# A helical minibinder against the chaperone HscB

The target was HscB from Taylorella, a member of a co-chaperone family that assists iron–sulfur cluster assembly.

Target sequence: MNYFELLKVPQKFEIDEVELENAWREATSKVHPDRFATASASEKKVALSWASLINEAYSKLKNDATRGFYLCELNDINLNTPVSGEFLATQMLWHEQLEEYSNDKPKLRTLANEINEKKSDLIACITELIDHKADYEKAFSKLQQLQYIQKILSLIESRL

Starting binder, 63 residues: MFSFDEVVRRLRRGGSRYARRYARLAERIQERARRSGSPEDAEEARLVFEILAQVIQEFARQR

Folding the sequences together gives this model.
Amino acid sequence: MNYFELLKVPQKFEIDEVELENAWREATSKVHPDRFATASASEKKVALSWASLINEAYSKLKNDATRGFYLCELNDINLNTPVSGEFLATQMLWHEQLEEYSNDKPKLRTLANEINEKKSDLIACITELIDHKADYEKAFSKLQQLQYIQKILSLIESRL
Amino acid sequence: MFSFDEVVRRLRRGGSRYARRYARLAERIQERARRSGSPEDAEEARLVFEILAQVIQEFARQR
């Protein structure tokens, strides 16, 4: 039983965030401590185990990059393909810009906006590759880029 | 796995202007992380180290 099946949501890259959150709330309600106040120690331990699994599933599926990698894994794709030299250069350019703009919040915001546009284009591309073409191999390299973009955006946010 | 100092040393010795530029940037980022002690700067240093390690692996794979 995979995480999509556990939460009873469609096994797709494109998600409805409201549907996913509602599915998580419903699943957690069935194992909430209030329902087990008079339960045996054994029943409480089982409930805690299910609660942990439900939260792990939600966490994995809520993040676009981890959801995409999980879909690849479910389809037996876990590549050791290196990131392209072009993307390695792009990553280093972003770190050079972070240093250059370290005391310039307007320029940091402009950089974040540019990277968010790349993020949106990448998500659209991954959606097409996974949900419409079942091309998990090509999606895997795009997911590597998405994962890095999420990290660099988090760094920029911490400095704004 | 190579240490940060070993990765930087290999890139500086690689002779490429590109590799040396990135090695110098990585040193500045590592020093800032050490000086500030902030988790965010430490994370950036870790990310840059991983990029450089991949550059070394890519270069070795092409030989």
């Amino acid at each position: 039983m995979n995480y999509f099946e556990l939460l009873k949501v469609p096994q797709k890259f494109e998600i409805d965030e409201v549907e996913l959150e509602n599915a998580w709330r419903e699943a957690t309600s069935k194992v909430h401590p209030d329902r087990f106040a008079t339960a045996s120690a054994s029943e409480k331990k089982v409930a805690l185990s299910w609660a942990s699994l439900i939260n792990e599933a939600y966490s994995k599926l809520k993040n676009d990059a981890t959801r995409g990698f999980y879909l690849c894994e479910l389809n037996d794709i876990n590549l050791n393909t290196p990131v392209s030299g072009e993307f390695l250069a792009t990553q280093m350019l972003w770190h050079e810009q972070l240093e250059e703009y370290s005391n310039d919040k307007p320029k940091l915001r402009t950089l974040a906006n540019e990277i968010n546009e790349k993020k949106s284009d990448l998500i659209a591309c991954i959606t097409e590759l996974i949900d419409h073409k079942a091309d998990y191999e090509k999606a895997f390299s795009k997911l590597q880029q998405l994962q890095y973009i999420q990290k660099i955006l988090s760094l920029i946010e911490s400095r704004l | 796995m190579f240490s940060f100092d070993e990765v930087v040393r290999r890139l500086r010795r690689g002779g490429s202007r590109y590799a040396r530029r990135y090695a110098r940037l990585a040193e500045r980022i590592q020093e800032r992380a050490r000086r500030s002690g902030s988790p965010e700067d430490a994370e950036e240093a870790r990310l840059v180290f991983e990029i450089l390690a991949q550059v070394i692996q890519e270069f070795a794979r092409q030989r």

The site was mostly helical. On the target, Leu88, Met92, Tyr148 and Leu155 offered nonpolar surface beside the polar Gln91 and His95, while Glu96, Glu99, Lys151 and Arg159 supplied charge. The binder met this surface with its second and third helices. Below, residues numbered up to 63 are the binder's, and higher numbers are the target's.

All structures and binding effects were computed, not measured, with a model scoring each interface. Each step altered the working design, the best so far, and was compared with it.

## 1. Ser16→Thr + Glu44→Gln

Ser16→Thr + Glu44→Gln ranked worse than the starting design and was dropped. Binder position 16, in a loop, had no lasting contact in either form. Glu44, on helix 3, had packed against the target's His95 and Leu155, hydrogen-bonded to His95 and formed a salt bridge with Arg159. Glutamine kept the packing and hydrogen-bonded to His95, Glu99 and Arg159, but a neutral amide cannot form an ion pair. The binder's Arg28 also lost its salt bridge to Glu99. Weaker electrostatics was a plausible cause, though neither change was isolated.

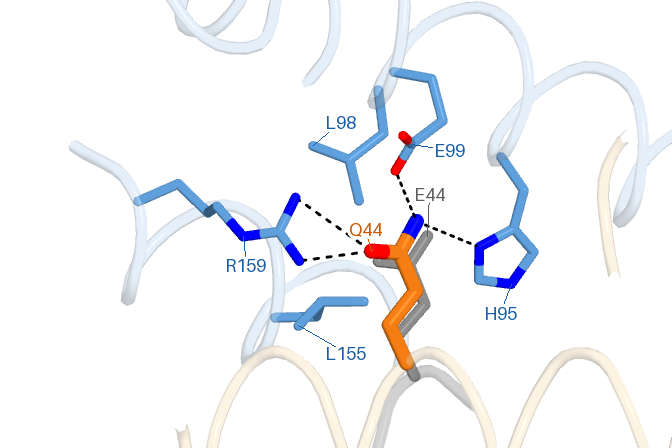
Glu44→Gln near His95, Glu99 and Arg159, with the old side chain gray, the new one orange and target residues blue. These views use one predicted model apiece and draw its polar contacts as dashes; a bond that most other predictions lack is treated as absent in the text.

## 2. Arg32→Lys + Ile51→Thr

Predicted affinity was much lower with Arg32→Lys + Ile51→Thr. Ile51, on helix 3, had rested against the target's Gln91, Met92 and Tyr148; the smaller threonine touched only Gln91, to which it hydrogen-bonded. On helix 2, Lys32 remained near the like-charged Arg159 and paired with Glu99, while Arg28 lost that partner. This step could not apportion the loss between the two changes.

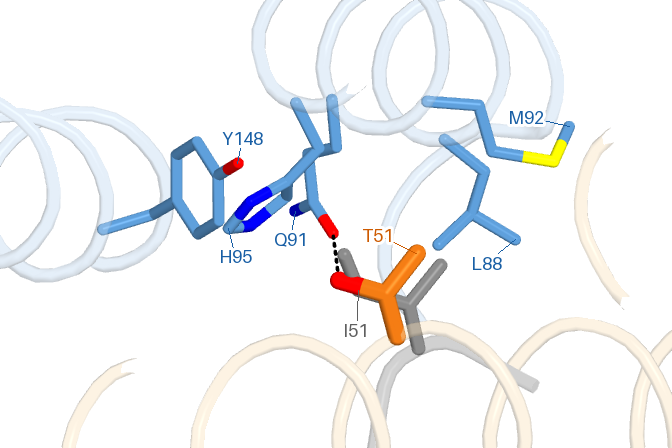
Ile51→Thr beside the target's Gln91, Met92 and Tyr148.

## 3. Ile29→Leu + Leu47→Glu

With Ile29→Leu + Leu47→Glu, the modelled interface deteriorated. Ile29, on helix 2, had only grazed the target's His95, and leucine made no persistent contact. Leu47, on helix 3, had lain against Tyr148 and Lys151, and glutamate exchanged that packing for a salt bridge with Lys151. An ion pair carries a desolvation cost and may have been poor compensation for nonpolar contact.

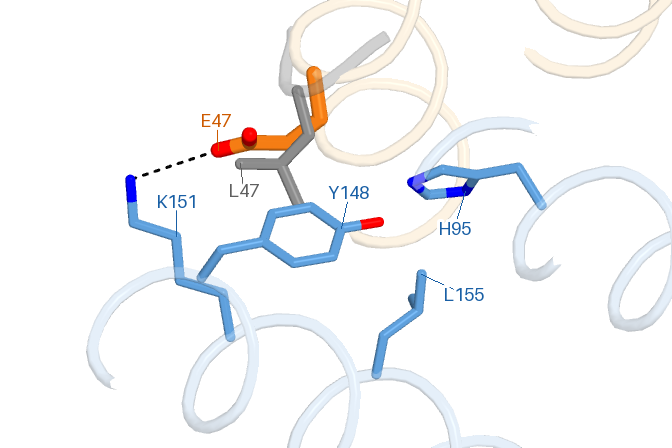
Leu47→Glu near the target's Tyr148 and Lys151.

## 4. Glu44→Gln + Leu47→Thr

The pair Glu44→Gln + Leu47→Thr was inferior by the score. Gln44 again replaced the salt bridge to the target's Arg159 with hydrogen bonds, and Arg28 again parted from Glu99. The short Thr47 touched Tyr148 but no longer reached Lys151. Either change could have been responsible, and a new hydrogen bond from the binder's Gln54 to Tyr148 did not offset the losses.

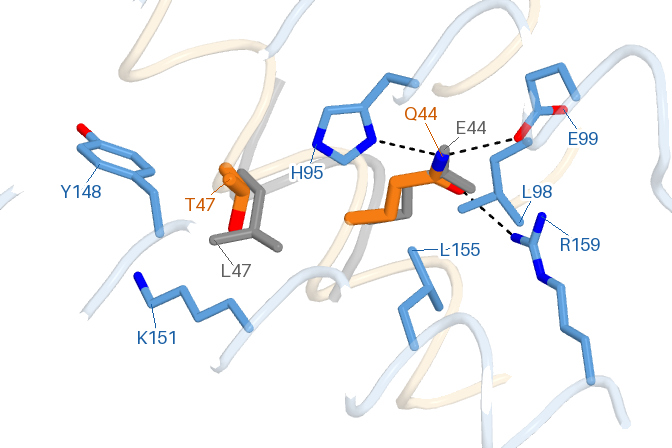
Glu44→Gln + Leu47→Thr with the target's His95, Tyr148, Lys151 and Arg159.

## 5. Leu47→Trp + Gln54→Arg

Leu47→Trp + Gln54→Arg ranked far worse. Leu47 had packed on the target's Tyr148 and Lys151, and Gln54, further along helix 3, on Leu88. The variant could not be placed reliably, so its contacts were unknown. A bulky indole might have crowded the interface, or a new charge might have been unwelcome beside Leu88.

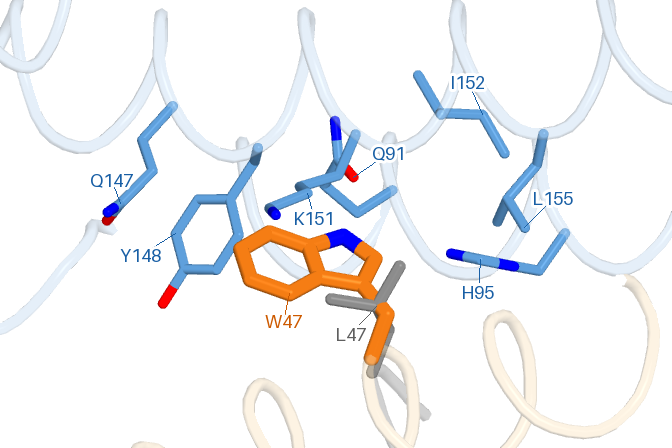
Leu47→Trp among the target's His95, Tyr148, Lys151 and Leu155.

## 6. Arg32→Lys

Arg32→Lys alone gave a much lower predicted affinity. As in step 2, lysine stayed close to the target's Arg159 and gained a salt bridge with Glu99, while Arg28 lost both its packing and its salt bridge there. Glu44 also lost its packing on His95 and lay near the like-charged Glu99. A change that conserved charge thus appeared to disturb a whole network, and it could have accounted for the loss in step 2.

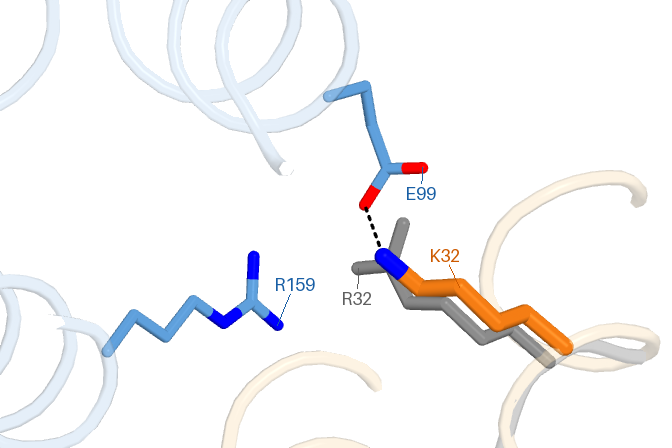
Arg32→Lys near the target's Glu99 and Arg159.

## 7. Phe49→His

Phe49→His was superior by the score and became the working design. Although position 49 lay on helix 3, neither side chain made steady contact with the target, so the contacts did not explain the gain. An indirect effect on the binder's own structure was possible.

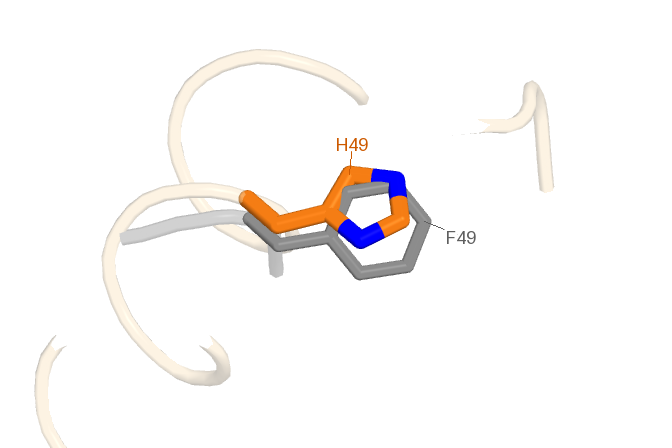
Phe49→His, with no target residue close enough to draw.

## 8. Glu44→Gln

Made singly in the new working design, Glu44→Gln caused the modelled interface to deteriorate sharply. The binder shifted, and Gln44 held none of glutamate's contacts with the target's His95, Leu155 and Arg159. The Leu25–His95 packing and the Arg28–Glu99 salt bridge also disappeared. Since glutamine nearly matches glutamate in shape, the negative charge probably helped to position the binder.

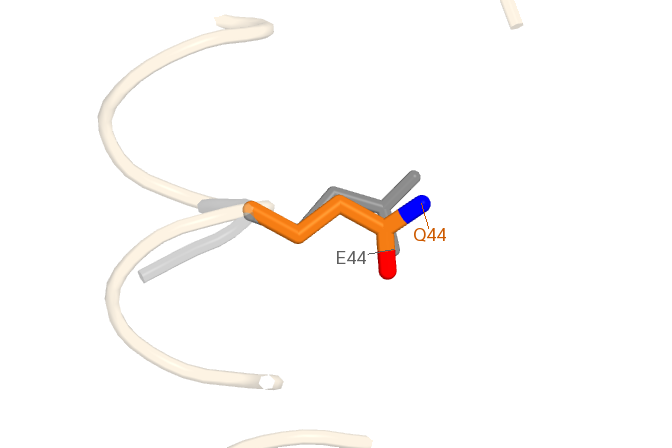
Glu44→Gln with the old binder laid onto the new pose, and no target residue near enough to draw.

## 9. Gln54→Leu + Val55→Lys

Gln54→Leu + Val55→Lys lowered the predicted affinity and was set aside. In the working design, both of these helix 3 residues packed on the target's Leu88. Leu54 lost that contact despite being more hydrophobic, while Lys55 kept it but brought a charge to a nonpolar neighbour. Either effect might have contributed.

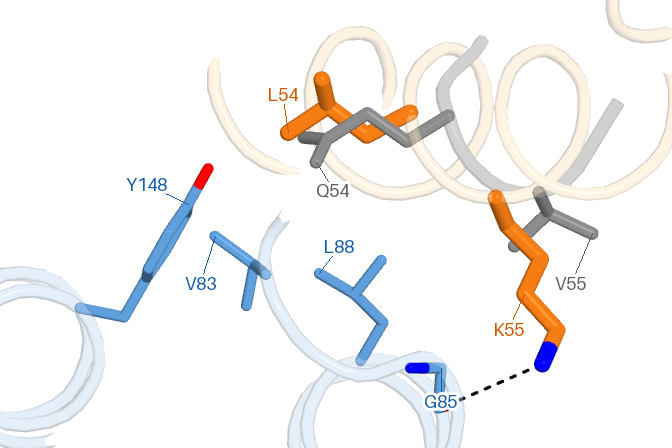
Gln54→Leu + Val55→Lys near the target's Val83, Leu88 and Tyr148.

## 10. Leu52→His

The variant Leu52→His was far inferior by the score. Leu52, on helix 3, had packed against the target's Met92, whereas histidine found no stable partner. The binder moved: Leu25, Val48 and Ile51 lost contacts with His95, Met92 and Tyr148 respectively, and the N-terminal Met1, Phe4 and Val7 met the target instead. A polar ring seemed a poor substitute for an aliphatic chain against methionine.

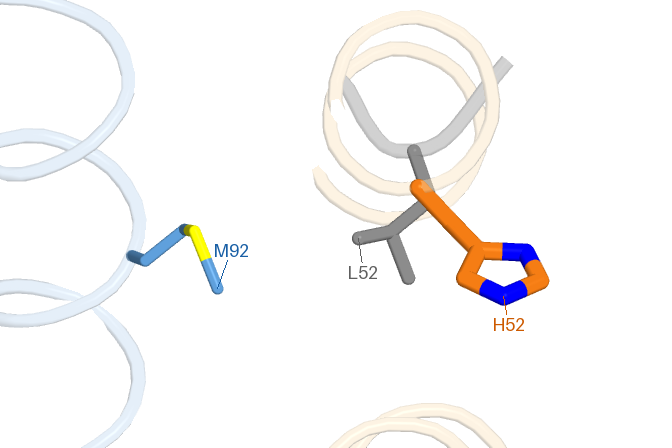
Leu52→His and the target's Met92.

## 11. Ile51→Thr + Val55→Ile

With Ile51→Thr + Val55→Ile, the modelled interface improved, and both changes joined His49 in the working design. Thr51 gave up isoleucine's contact with the target's Tyr148 but kept its packing on Leu88, Gln91 and Met92 and added a hydrogen bond to Gln91. Threonine, branched like isoleucine but bearing a hydroxyl, plausibly suited this partly polar patch. Ile55 packed on Leu88 as valine had, with one more carbon to offer. Neither change could be credited separately, but Thr51, also present in step 2, was evidently compatible with a good score.

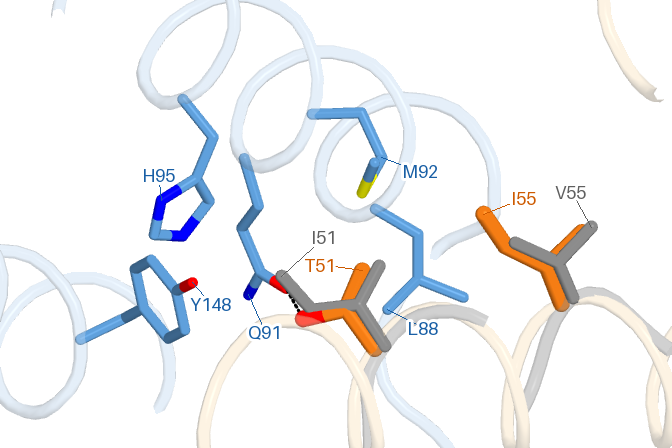
Ile51→Thr + Val55→Ile with the target's Leu88, Gln91 and Met92.

## 12. Thr51→Tyr

Thr51→Tyr ranked much worse. Tyrosine touched only the target's Tyr148, abandoning threonine's packing on Leu88, Gln91 and Met92 and its hydrogen bond. The binder slid into another pose, in which Val48 left Met92 while Arg21 and Leu25 moved onto it. A position that had accommodated isoleucine and threonine apparently lacked room for the aromatic ring.

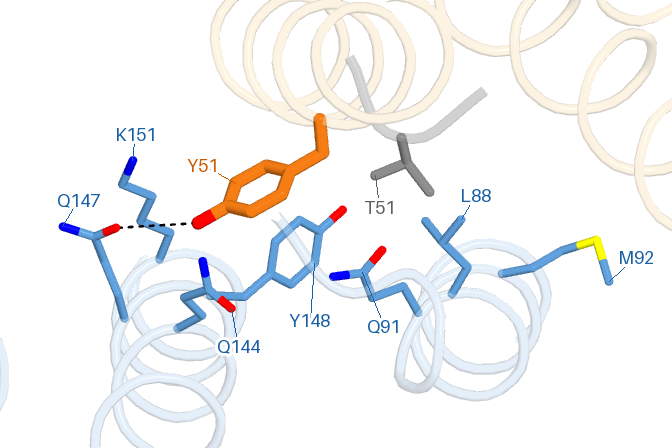
Thr51→Tyr among the target's Leu88, Gln91, Met92 and Tyr148.

## 13. Glu40→Val

Predicted affinity fell steeply with Glu40→Val. Glu40, on helix 3, had packed against the target's Ser158, and the variant yielded no dependable pose. That modest contact hardly explained so large an effect. Valine is short, nonpolar and less favourable to helices, and any of these properties might have mattered.

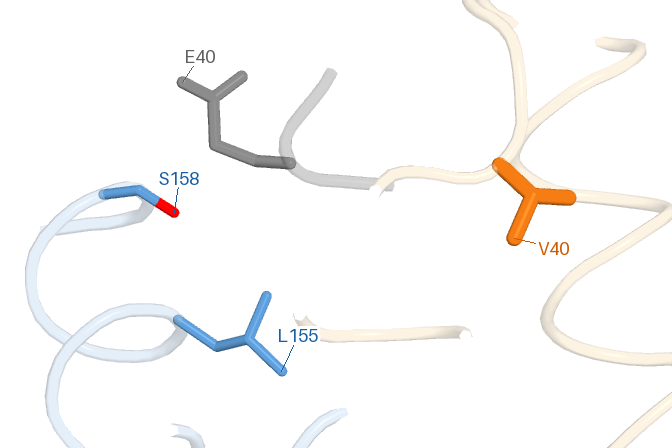
Glu40→Val near the target's Leu155 and Ser158, with the variant laid onto the earlier design's pose.

## 14. Glu44→His

Glu44→His made the modelled interface much poorer. Histidine hydrogen-bonded to the target's His95 and Arg159 and packed on Leu98 and Leu155, but lacked glutamate's salt bridge. The Val48–Met92 and Thr51–Leu88 contacts were lost, although Arg32 gained a salt bridge to Glu99 and Thr51 a hydrogen bond to Tyr148. As with glutamine, hydrogen bonds seemed unable to replace the charge.

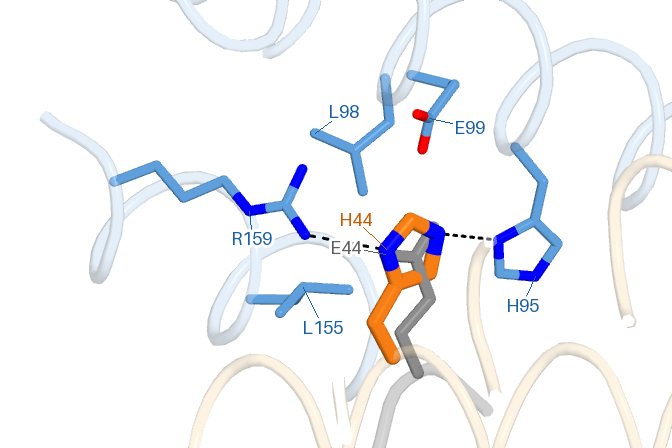
Glu44→His with the target's His95, Leu98, Leu155 and Arg159.

## 15. Glu40→Gln

Glu40→Gln left the score essentially unchanged, and the working design kept its glutamate. Glutamine packed on the target's Ser158 just as glutamate had. Taken with the valine result, this suggested that position 40 needed a long polar side chain but, unlike position 44, no charge.

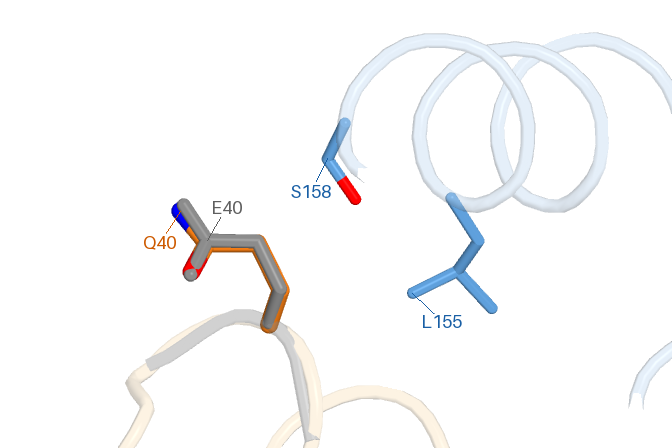
Glu40→Gln beside the target's Leu155 and Ser158.

## 16. Glu44→Gly

Glu44→Gly was inferior by the score. Glycine only brushed the target's His95 and Leu155 and could supply neither glutamate's hydrogen bond nor its salt bridge. Arg28 lost its packing on Glu99, and Leu47 its packing on Tyr148. Every replacement at position 44 had removed the negative charge, the likeliest common cause, though the contacts did not show why glycine cost less than histidine.

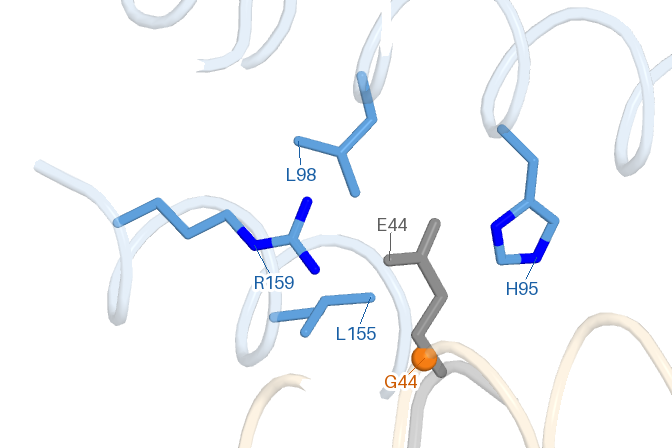
Glu44→Gly near the target's His95, Leu155 and Arg159.

## 17. Arg28→Glu + Ile55→Val

Arg28→Glu + Ile55→Val ranked far worse. Arg28, on helix 2, had packed and paired with the target's Glu99, and Ile55 had rested on Leu88; the variant had no trustworthy pose. Valine had been tolerated at position 55 in earlier designs, so repulsion between Glu28 and Glu99 was the likelier cause, although it was not tested alone.

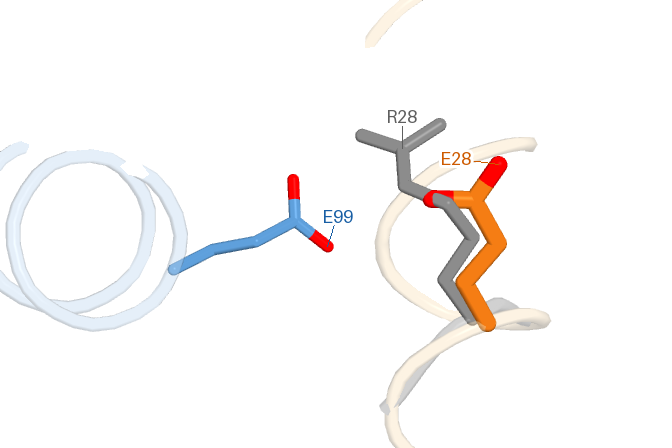
Arg28→Glu near the target's Glu99, with the variant laid onto the earlier design's pose.

## The final design and what the target favoured

The best design came from step 11 and carried Phe49→His + Ile51→Thr + Val55→Ile. It ranked far better than the start, and its interface was predicted with confidence.

Final sequence: MFSFDEVVRRLRRGGSRYARRYARLAERIQERARRSGSPEDAEEARLVHETLAQIIQEFARQR

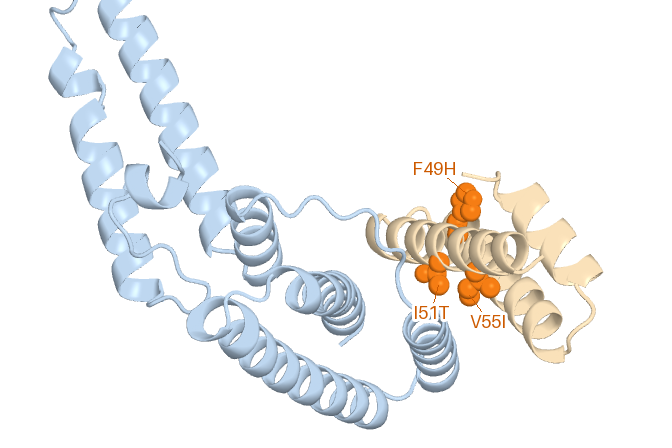
The final complex, with the target pale blue, the binder pale orange and side chains that differ from the start as orange spheres.

The predictions favoured aliphatic packing along the binder's helix 3: Leu47 against the target's Tyr148 and Lys151, Val48 and Leu52 against Met92, and Ile55 against Leu88. Of these, only Leu52 was probed alone. Position 51 suited a compact, branched residue, with threonine able to hydrogen-bond to Gln91. Away from the target, histidine was preferred to phenylalanine at position 49.

Among the polar positions, the predictions favoured glutamate at 44, facing His95 and Arg159, and a long polar residue at 40, beside Ser158. They also favoured arginine at 32 and, less directly, at 28, opposite Glu99. The Arg21–Glu96 and Asp41–Arg159 salt bridges and the packing of Tyr22 and Leu25 were retained but never varied.

By these predictions, the changes to avoid were neutralising position 44, placing lysine at 32, valine at 40, tyrosine at 51 or histidine at 52, and probably reversing the charge at 28 or replacing Leu47. New polar contacts rarely helped when they came at the expense of existing packing or ion pairs.